# Editing a nanobody against a Rothia ASCH domain

The target is an ASCH domain-containing protein from Rothia nasimurium: MKALLNGQKTATSSLYRHYVESGEDLPGVGQTELVIDSAGQPVCLLETTRVELVEAHDVTDEFVRAEGEGFDSWDEWWRAHRDFWSQGDEGMPVTPKDLVVCQWVKLVAP

The starting binder is a nanobody: EVQLVESGGGLVQAGGSLRLSCAASGSIPSKNVMGWYRQAPGKQRVVVASIKGDDSPNYSNSVKGRFTISRDNAKNTVYLQMNSLKPEDTAVYYCWLFERVLPQYWGQGTQVTVSS

Predicted complex (target, then binder):
């Protein structure tokens, strides 16, 4: 949350198969979304500026840094995200060949 | 620029099967994801299935076990085999192709109607 507001975080990533499983469409360029905190209070508005769909092993160090989560390398990024994404699955492994939705965002309003 | 042409829609009784085809032409990127969306009357479009160039498929939970997506890379064609069809599957089915970076391309759609 703080990294979004101070500009350190300008990108986010999601596992594509979760979009497909839910039937949800990918975010579109120009789409806005409201970020809320755990109490349900509005925090900020984000606008999607770029969307990429790439295999996890093709995620760049530039994107890793743009996520603003403190990772210095793809290896650190991958371990954290694989572990995070695996928590919600029925034991289906998350591998470097899985598609990742790389979403670049800008802060529109605090 | 990519053009997508769907075929194979029609009217079928519940429990029946249909096979949709979508041929892609034009400047097709070497790495792409193809797939199917559907839009029922009065509803938002939803993802049905997707497939990568290495034939790795993904399915929405609503169609797993009933639908099979496949592709023929030599023909730049994607297929959707739809079995055990239900009235809830009635929709316009759109083929789509996603490049690494936007934009995403869409076909004109093919109607599937499942009668009870």
């Amino acid at each position: 949350m703080k990294a979004l507001l101070n500009g350190q975080k300008t990108a986010t990533s999601s596992l594509y198969r979760h979009y497909v499983e839910s039937g949800e469409d990918l975010p579109g360029v120009g789409q806005t979304e409201l970020v809320i905190d755990s109490a349900g209070q509005p925090v900020c508005l984000l606008e999607t500026t770029r969307v990429e769909l790439v295999e996890a092993h093709d995620v760049t160090d530039e994107f890793v840094r743009a996520e603003g989560e403190g990772f210095d390398s793809w290896d650190e990024w991958w371990r954290a995200h694989r572990d995070f994404w695996s928590q919600g699955d029925e034991g289906m492994p998350v591998t470097p060949k899985d598609l990742v939705v790389c979403q670049w965002v800008k802060l529109v309003a605090p | 620029e990519v053009q997508l042409v769907e075929s194979g829609g029609g009217l079928v009784q519940a429990g029946g099967s249909l096979r949709l085809s979508c041929a892609a032409s034009g400047s097709i990127p070497s790495k792409n994801v193809m797939g199917w969306y559907r839009q029922a009357p009065g509803k938002q479009r939803v993802v049905v299935a997707s497939i990568k160039g290495d034939d790795s498929p993904n399915y929405s939970n609503s169609v797993k076990g009933r639908f099979t997506i496949s592709r023929d890379n030599a023909k730049n064609t994607v297929y959707l085999q739809m079995n055990s069809l239900k009235p809830e599957d009635t929709a316009v089915y759109y083929c789509w192709l996603f490049e690494r970076v936007l934009p995403q391309y869409w076909g004109q759609g093919t109607q599937v109607t499942v009668s009870s």

The site spans a target helix (Tyr16 to Glu21), the following loop, an acidic strand (Val51 to Glu55) and nearby Leu99. Numbering runs sequentially along each chain, not by an antibody scheme, and residues belong to the binder unless marked as the target's. All structures and outcomes here are computed, with no measured affinity behind them.

## The binder's loops along the target strand

Is the mutant Val33→Ala, Asn58→Tyr, Phe98→Glu, Arg100→Tyr beneficial, detrimental or neutral?

Prediction: Strongly detrimental. Val33 and Phe98 originally rest on target Leu53, Asn58 meets the target helix, and Arg100 pairs with target Glu52. The mutant cannot be placed reliably. Lost hydrophobic and charge pairing may matter, but no edit is isolated.

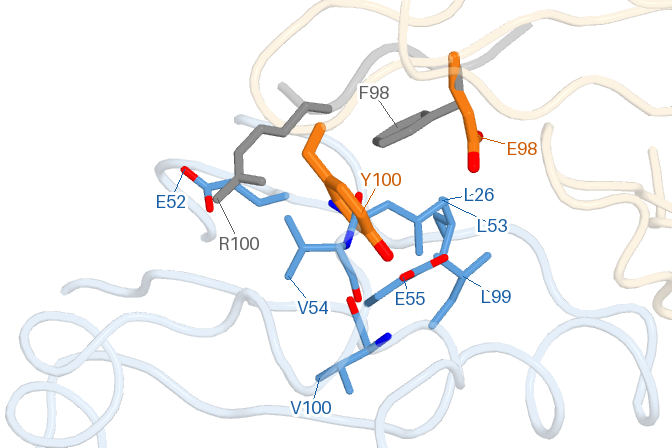
Arg100→Tyr and Phe98→Glu, overlaid on the earlier pose near target Glu52 and Leu53, with old side chains gray, new ones orange and target residues blue. The close-ups each come from a single predicted structure, whose polar contacts are dashed; some don't hold up in repeat predictions, and the text doesn't count them.

Would swapping the running best for Lys31→Gln, Tyr59→Asp improve binding?

Prediction: No, a large setback. Glutamine cannot keep CDR1's salt bridge to target Asp58, and Asp59 puts an acid where tyrosine grazed target Val20 and Glu21. Either could hurt, but the mutant's pose is uncertain.

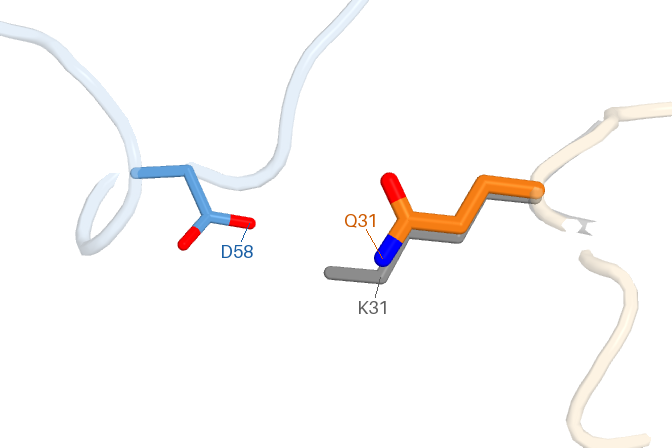
Lys31→Gln, overlaid on the earlier pose near target Asp58.

How is binding affected by Val101→Gly?

Prediction: Negatively. This CDR3 valine leans on target Glu52, and without it no dependable pose emerges. Its packing may matter in this version of the loop.

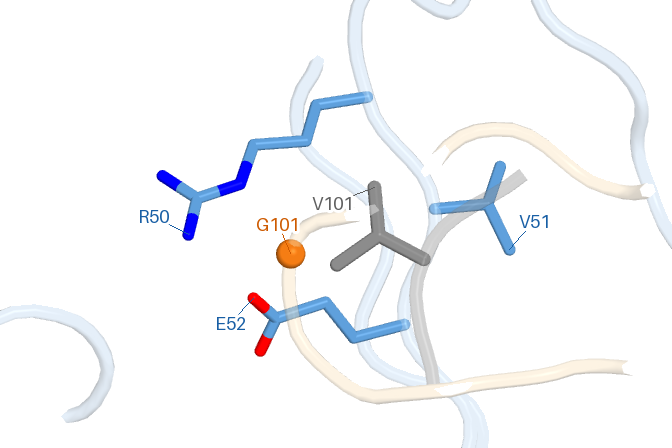
Val101→Gly beside target Arg50, Val51 and Glu52.

Is Gly53→Asp, Leu102→Gly an upgrade?

Prediction: Yes, and it becomes the running best. CDR2 position 53 makes no lasting contact either way. Position 102 gives up its packing on target Val51, while Arg100 lets go of target Glu52 and Val54. These losses do not explain the gain.

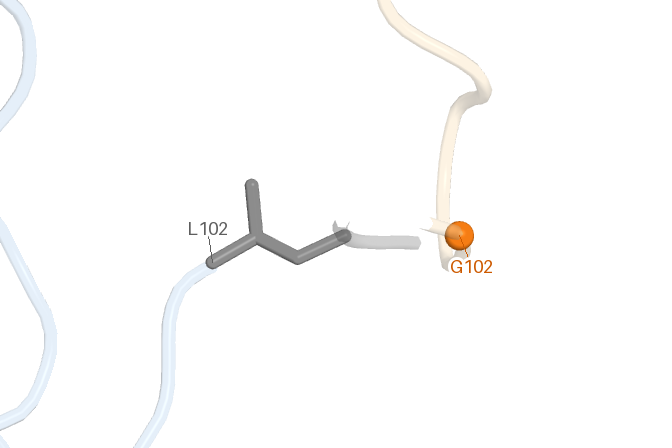
Leu102→Gly, with the old binder overlaid on the new pose and no target residue close enough to draw.

Is Phe98→Trp good news, bad news or neither?

Prediction: Neither, so the running best stays. The larger CDR3 ring keeps target Leu26 and Leu53 and reaches Val51 and Glu52 as well. Trp96 gains packing too, but Tyr37, Ser50 and Asn58 lose some, perhaps cancelling the benefit.

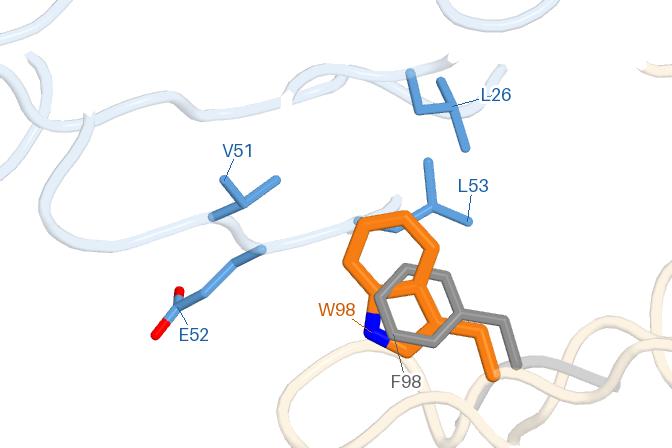
Phe98→Trp among target Leu26, Val51, Glu52 and Leu53.

Which label fits Ser50→Gly, Asn58→Lys, Arg100→Phe, Val101→Ile: beneficial, detrimental or neutral?

Prediction: Detrimental, by a wide margin. Gly50 scarcely reaches target Tyr16, and Lys58 brings positive charge near target Arg17. Phe100 trades a backbone hydrogen bond to target Leu53 and a salt bridge to target Asp58 for packing on target Leu99. Ile101 keeps valine's contact. There are several plausible causes.

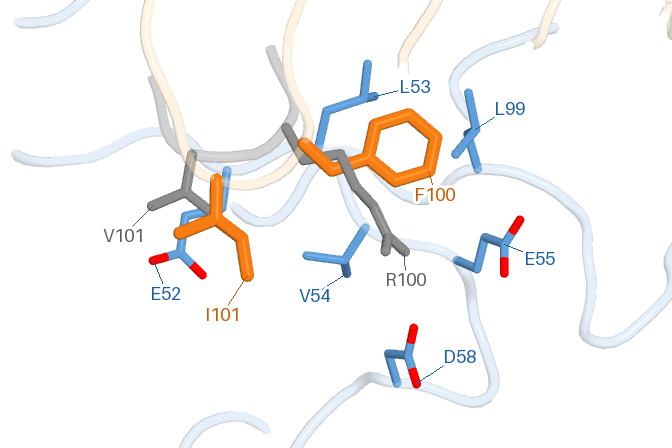
Arg100→Phe and Val101→Ile along target Glu52 to Glu55, Asp58 and Leu99.

Would replacing the running best with Lys52→Arg, Phe98→Trp, Val101→Gly improve binding?

Prediction: Yes, an improvement, and all three edits carry forward. Arg52 keeps the salt bridge to target Glu55 and adds packing there, while Trp98 spreads across the strand. Gly101 exchanges packing on target Glu52 for a backbone hydrogen bond to target Leu53. Neither CDR3 edit helped alone, so their value seems to depend on context.

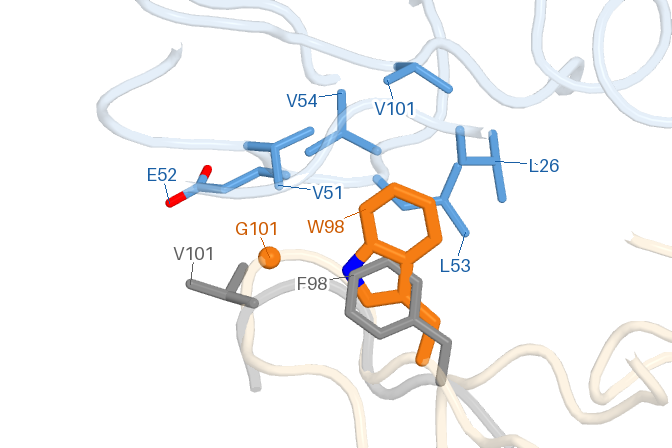
Phe98→Trp and Val101→Gly near target Leu26 and Val51 to Val54.

What does Arg100→Leu do to binding?

Prediction: It improves it, giving a new running best. Leucine keeps arginine's packing on target Leu53 and Leu99, and Lys31 takes over the salt bridge to target Glu55. A nonpolar side chain probably suits those leucines better, provided a neighbor supplies the charge.

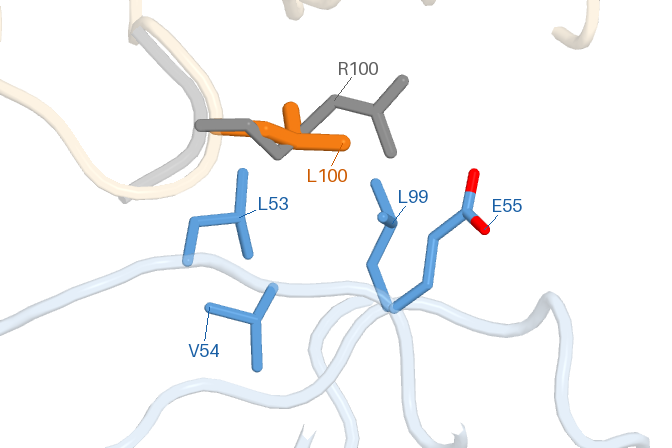
Arg100→Leu beside target Leu53, Glu55 and Leu99.

## CDR3 and CDR2, from strand to helix

Is Arg52→Glu, Trp98→Phe, Leu100→Tyr an upgrade?

Prediction: No, a steep downgrade. Both CDR3 edits alter packing around target Leu53, while Glu52 puts an acid where arginine paired with target Glu55. Repulsion is plausible, though there is no trustworthy pose to inspect.

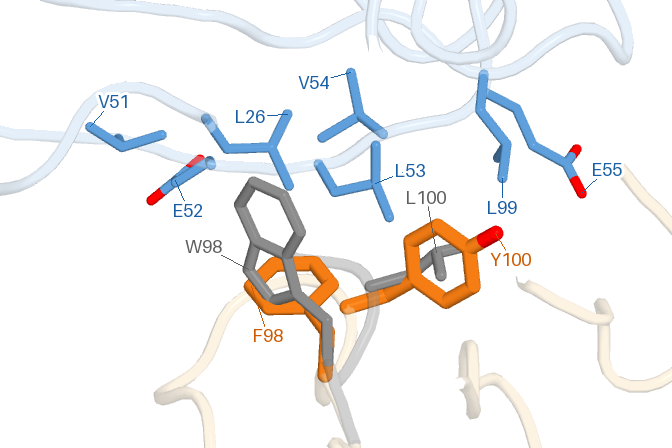
Trp98→Phe and Leu100→Tyr, overlaid on the earlier pose near target Leu26, Leu53 and Leu99.

Does Asn58→Glu, Trp98→Phe, Leu100→Tyr, Gly101→Thr bring good news, bad news or neither?

Prediction: Very bad news. Glu58 adds packing on target Arg17 but approaches the like charge of target Glu21. Phe98 covers less of the strand. Thr101 rests on target Glu52, and the backbone bond to target Leu53 passes from position 101 to Tyr100.

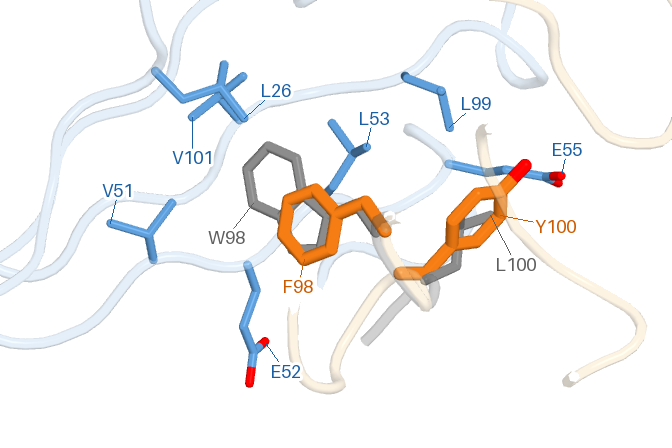
Trp98→Phe and Leu100→Tyr near target Leu26, Val51 to Leu53 and Leu99.

Is Ser50→Asn, Asn58→Asp, Tyr59→His beneficial, detrimental or neutral?

Prediction: Detrimental. Asn50 keeps the hydrogen bond to target Tyr16 and adds packing, Asp58 still meets target Val20, and His59 stays peripheral. Trp96 loses target Leu26. An acid may suit position 58 poorly, but the contacts give no clear explanation.

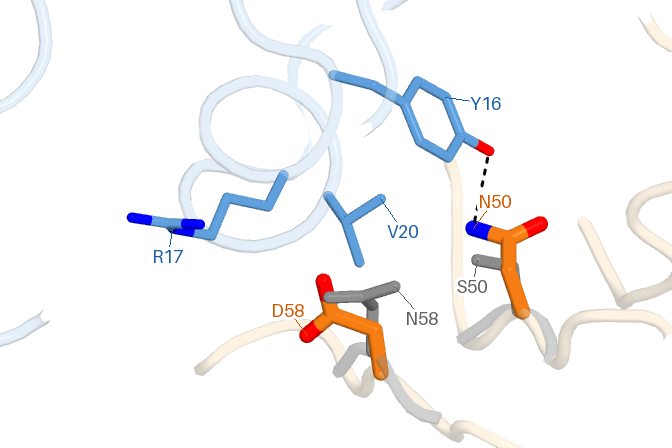
Ser50→Asn and Asn58→Asp facing target Tyr16, Arg17 and Val20.

Would the mutant Trp98→Phe, Leu100→Tyr improve on the running best?

Prediction: No, it is a lateral change and is not kept. Phe98 matches tryptophan's contacts, and Tyr100 holds target Leu53 and Leu99 while reaching Glu55. Since this pair is tolerated, the earlier large losses containing it point to Arg52→Glu in one case, and to Asn58→Glu, Gly101→Thr or both in the other.

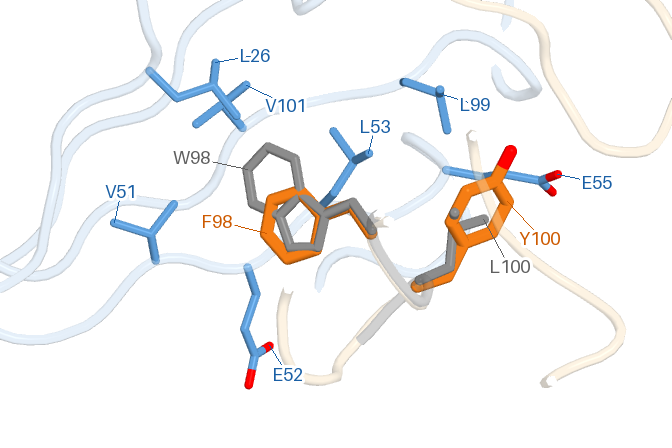
Trp98→Phe and Leu100→Tyr against target Leu26, Leu53, Glu55 and Leu99.

## The surface around target Tyr16

How does binding respond to Val33→Phe, Ser50→Glu?

Prediction: Very negatively. A bulky ring replaces the valine on target Leu53, and a longer, charged side chain replaces the serine bonded to target Tyr16. Crowding or buried charge could be responsible, but the mutant's placement is unresolved.

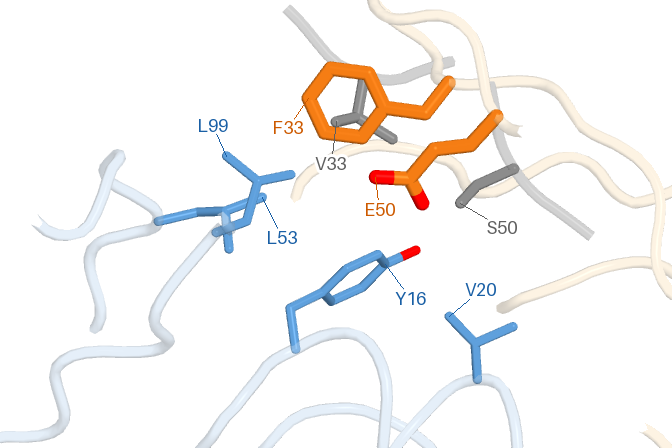
Val33→Phe and Ser50→Glu, overlaid near target Tyr16, Val20, Leu53 and Leu99.

Is Val33→Leu, Arg52→Lys, Asn58→Val, Tyr59→Val an upgrade?

Prediction: Yes, and it takes over as the running best. Leu33 extends from target Leu53 to Tyr16 and Leu99, and Val58 from target Val20 to Tyr16 and Arg17. Lys52 preserves the salt bridge, and position 59 remains marginal. Fuller hydrophobic cover of target Tyr16 may explain the gain, though no single edit can claim it.

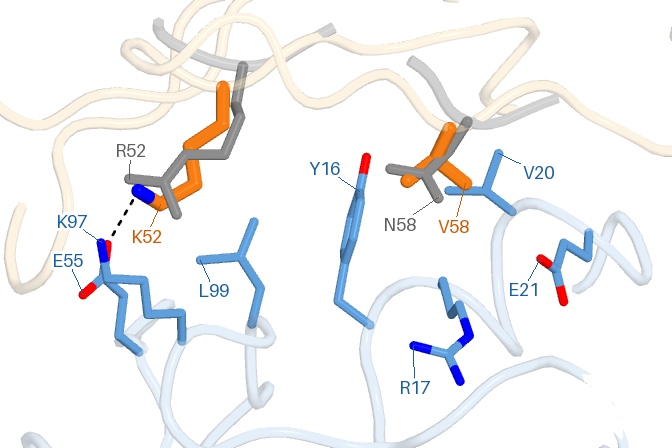
Arg52→Lys and Asn58→Val near target Tyr16, Arg17, Val20, Glu55 and Leu99.

Is Ser50→Gly good news for binding, bad news or neither?

Prediction: Decidedly bad news. Serine both packs against target Tyr16 and hydrogen-bonds to it, whereas glycine hardly reaches it. Val58 loses that ring too. This lone edit suggests that the small polar side chain anchors the patch.

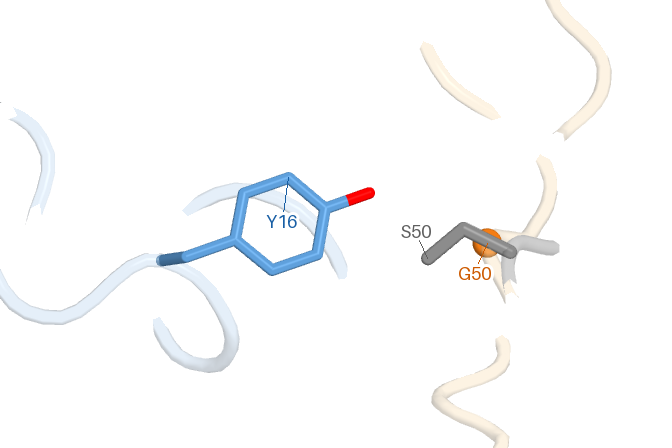
Ser50→Gly next to target Tyr16.

Which describes Leu33→Gly, Lys52→Met, Val59→Tyr, Gly101→Asn: beneficial, detrimental or neutral?

Prediction: Heavily detrimental. Gly33 abandons leucine's packing, and Met52 cannot form the salt bridge to target Glu55. Tyr59 stays marginal, while Asn101 keeps its backbone bond and adds target Val54. The binder shifts, loosening Ser50 and Trp98. The losses at 33 and 52 are the likeliest causes.

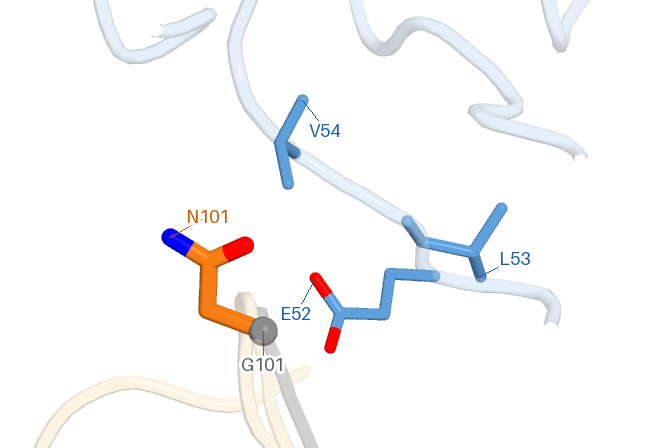
Gly101→Asn beside target Glu52, Leu53 and Val54.

Would exchanging the running best for Lys31→Arg, Trp96→Gln, Gly101→Arg improve binding?

Prediction: No, it comes out about level and is not kept. Arg31 still pairs with target Glu55. Arg101 retains the backbone bond and adds a salt bridge to target Glu52, but Gln96 loses tryptophan's packing on target Tyr16 and Leu26. These effects may offset each other.

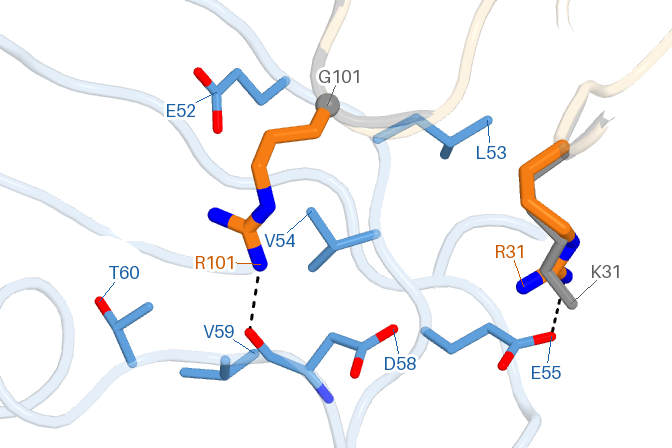
Gly101→Arg and Lys31→Arg along target Glu52 to Glu55 and Asp58.

## The whole interface

The best design overall is the mutant that introduced Leu33 and Val58: EVQLVESGGGLVQAGGSLRLSCAASGSIPSKNLMGWYRQAPGKQRVVVASIKDDDSPVVSNSVKGRFTISRDNAKNTVYLQMNSLKPEDTAVYYCWLWELGGPQYWGQGTQVTVSS

It carries Val33→Leu, Gly53→Asp, Asn58→Val, Tyr59→Val, Phe98→Trp, Arg100→Leu, Val101→Gly and Leu102→Gly. Its interface is modelled confidently, and it is predicted to bind far better than the starting nanobody.

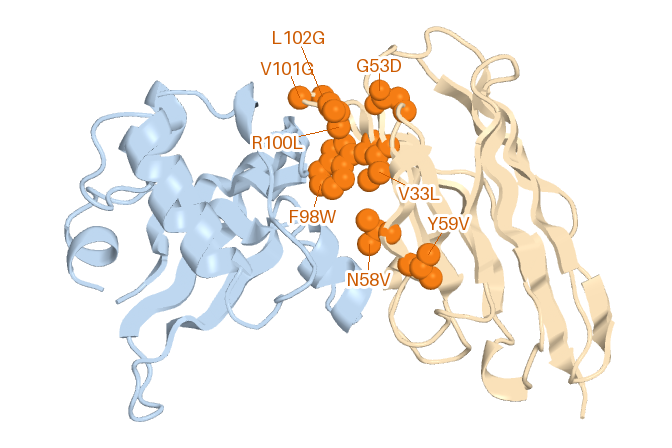
The final complex, with the target pale blue, the binder pale orange and the changed side chains as orange spheres.

The predictions favor hydrophobic cover of target Tyr16, Val20, Leu53 and Leu99. That means medium aliphatic side chains at 33 and 58, tryptophan at 96, an aromatic ring at 98 and leucine at 100, with tyrosine tolerated there alongside Phe98. They also favor serine at 50 to bond with target Tyr16, and positive side chains at 31 and 52 facing target Glu55. The backbone of position 101 pairs with target Leu53, and framework Val47 and Asn61 hold the target helix.

The predictions argue most directly against glycine at 50 and an acid at 52. Charged residues at 58, and very small or bulky ones at 33, also look risky, although they appear only alongside other edits.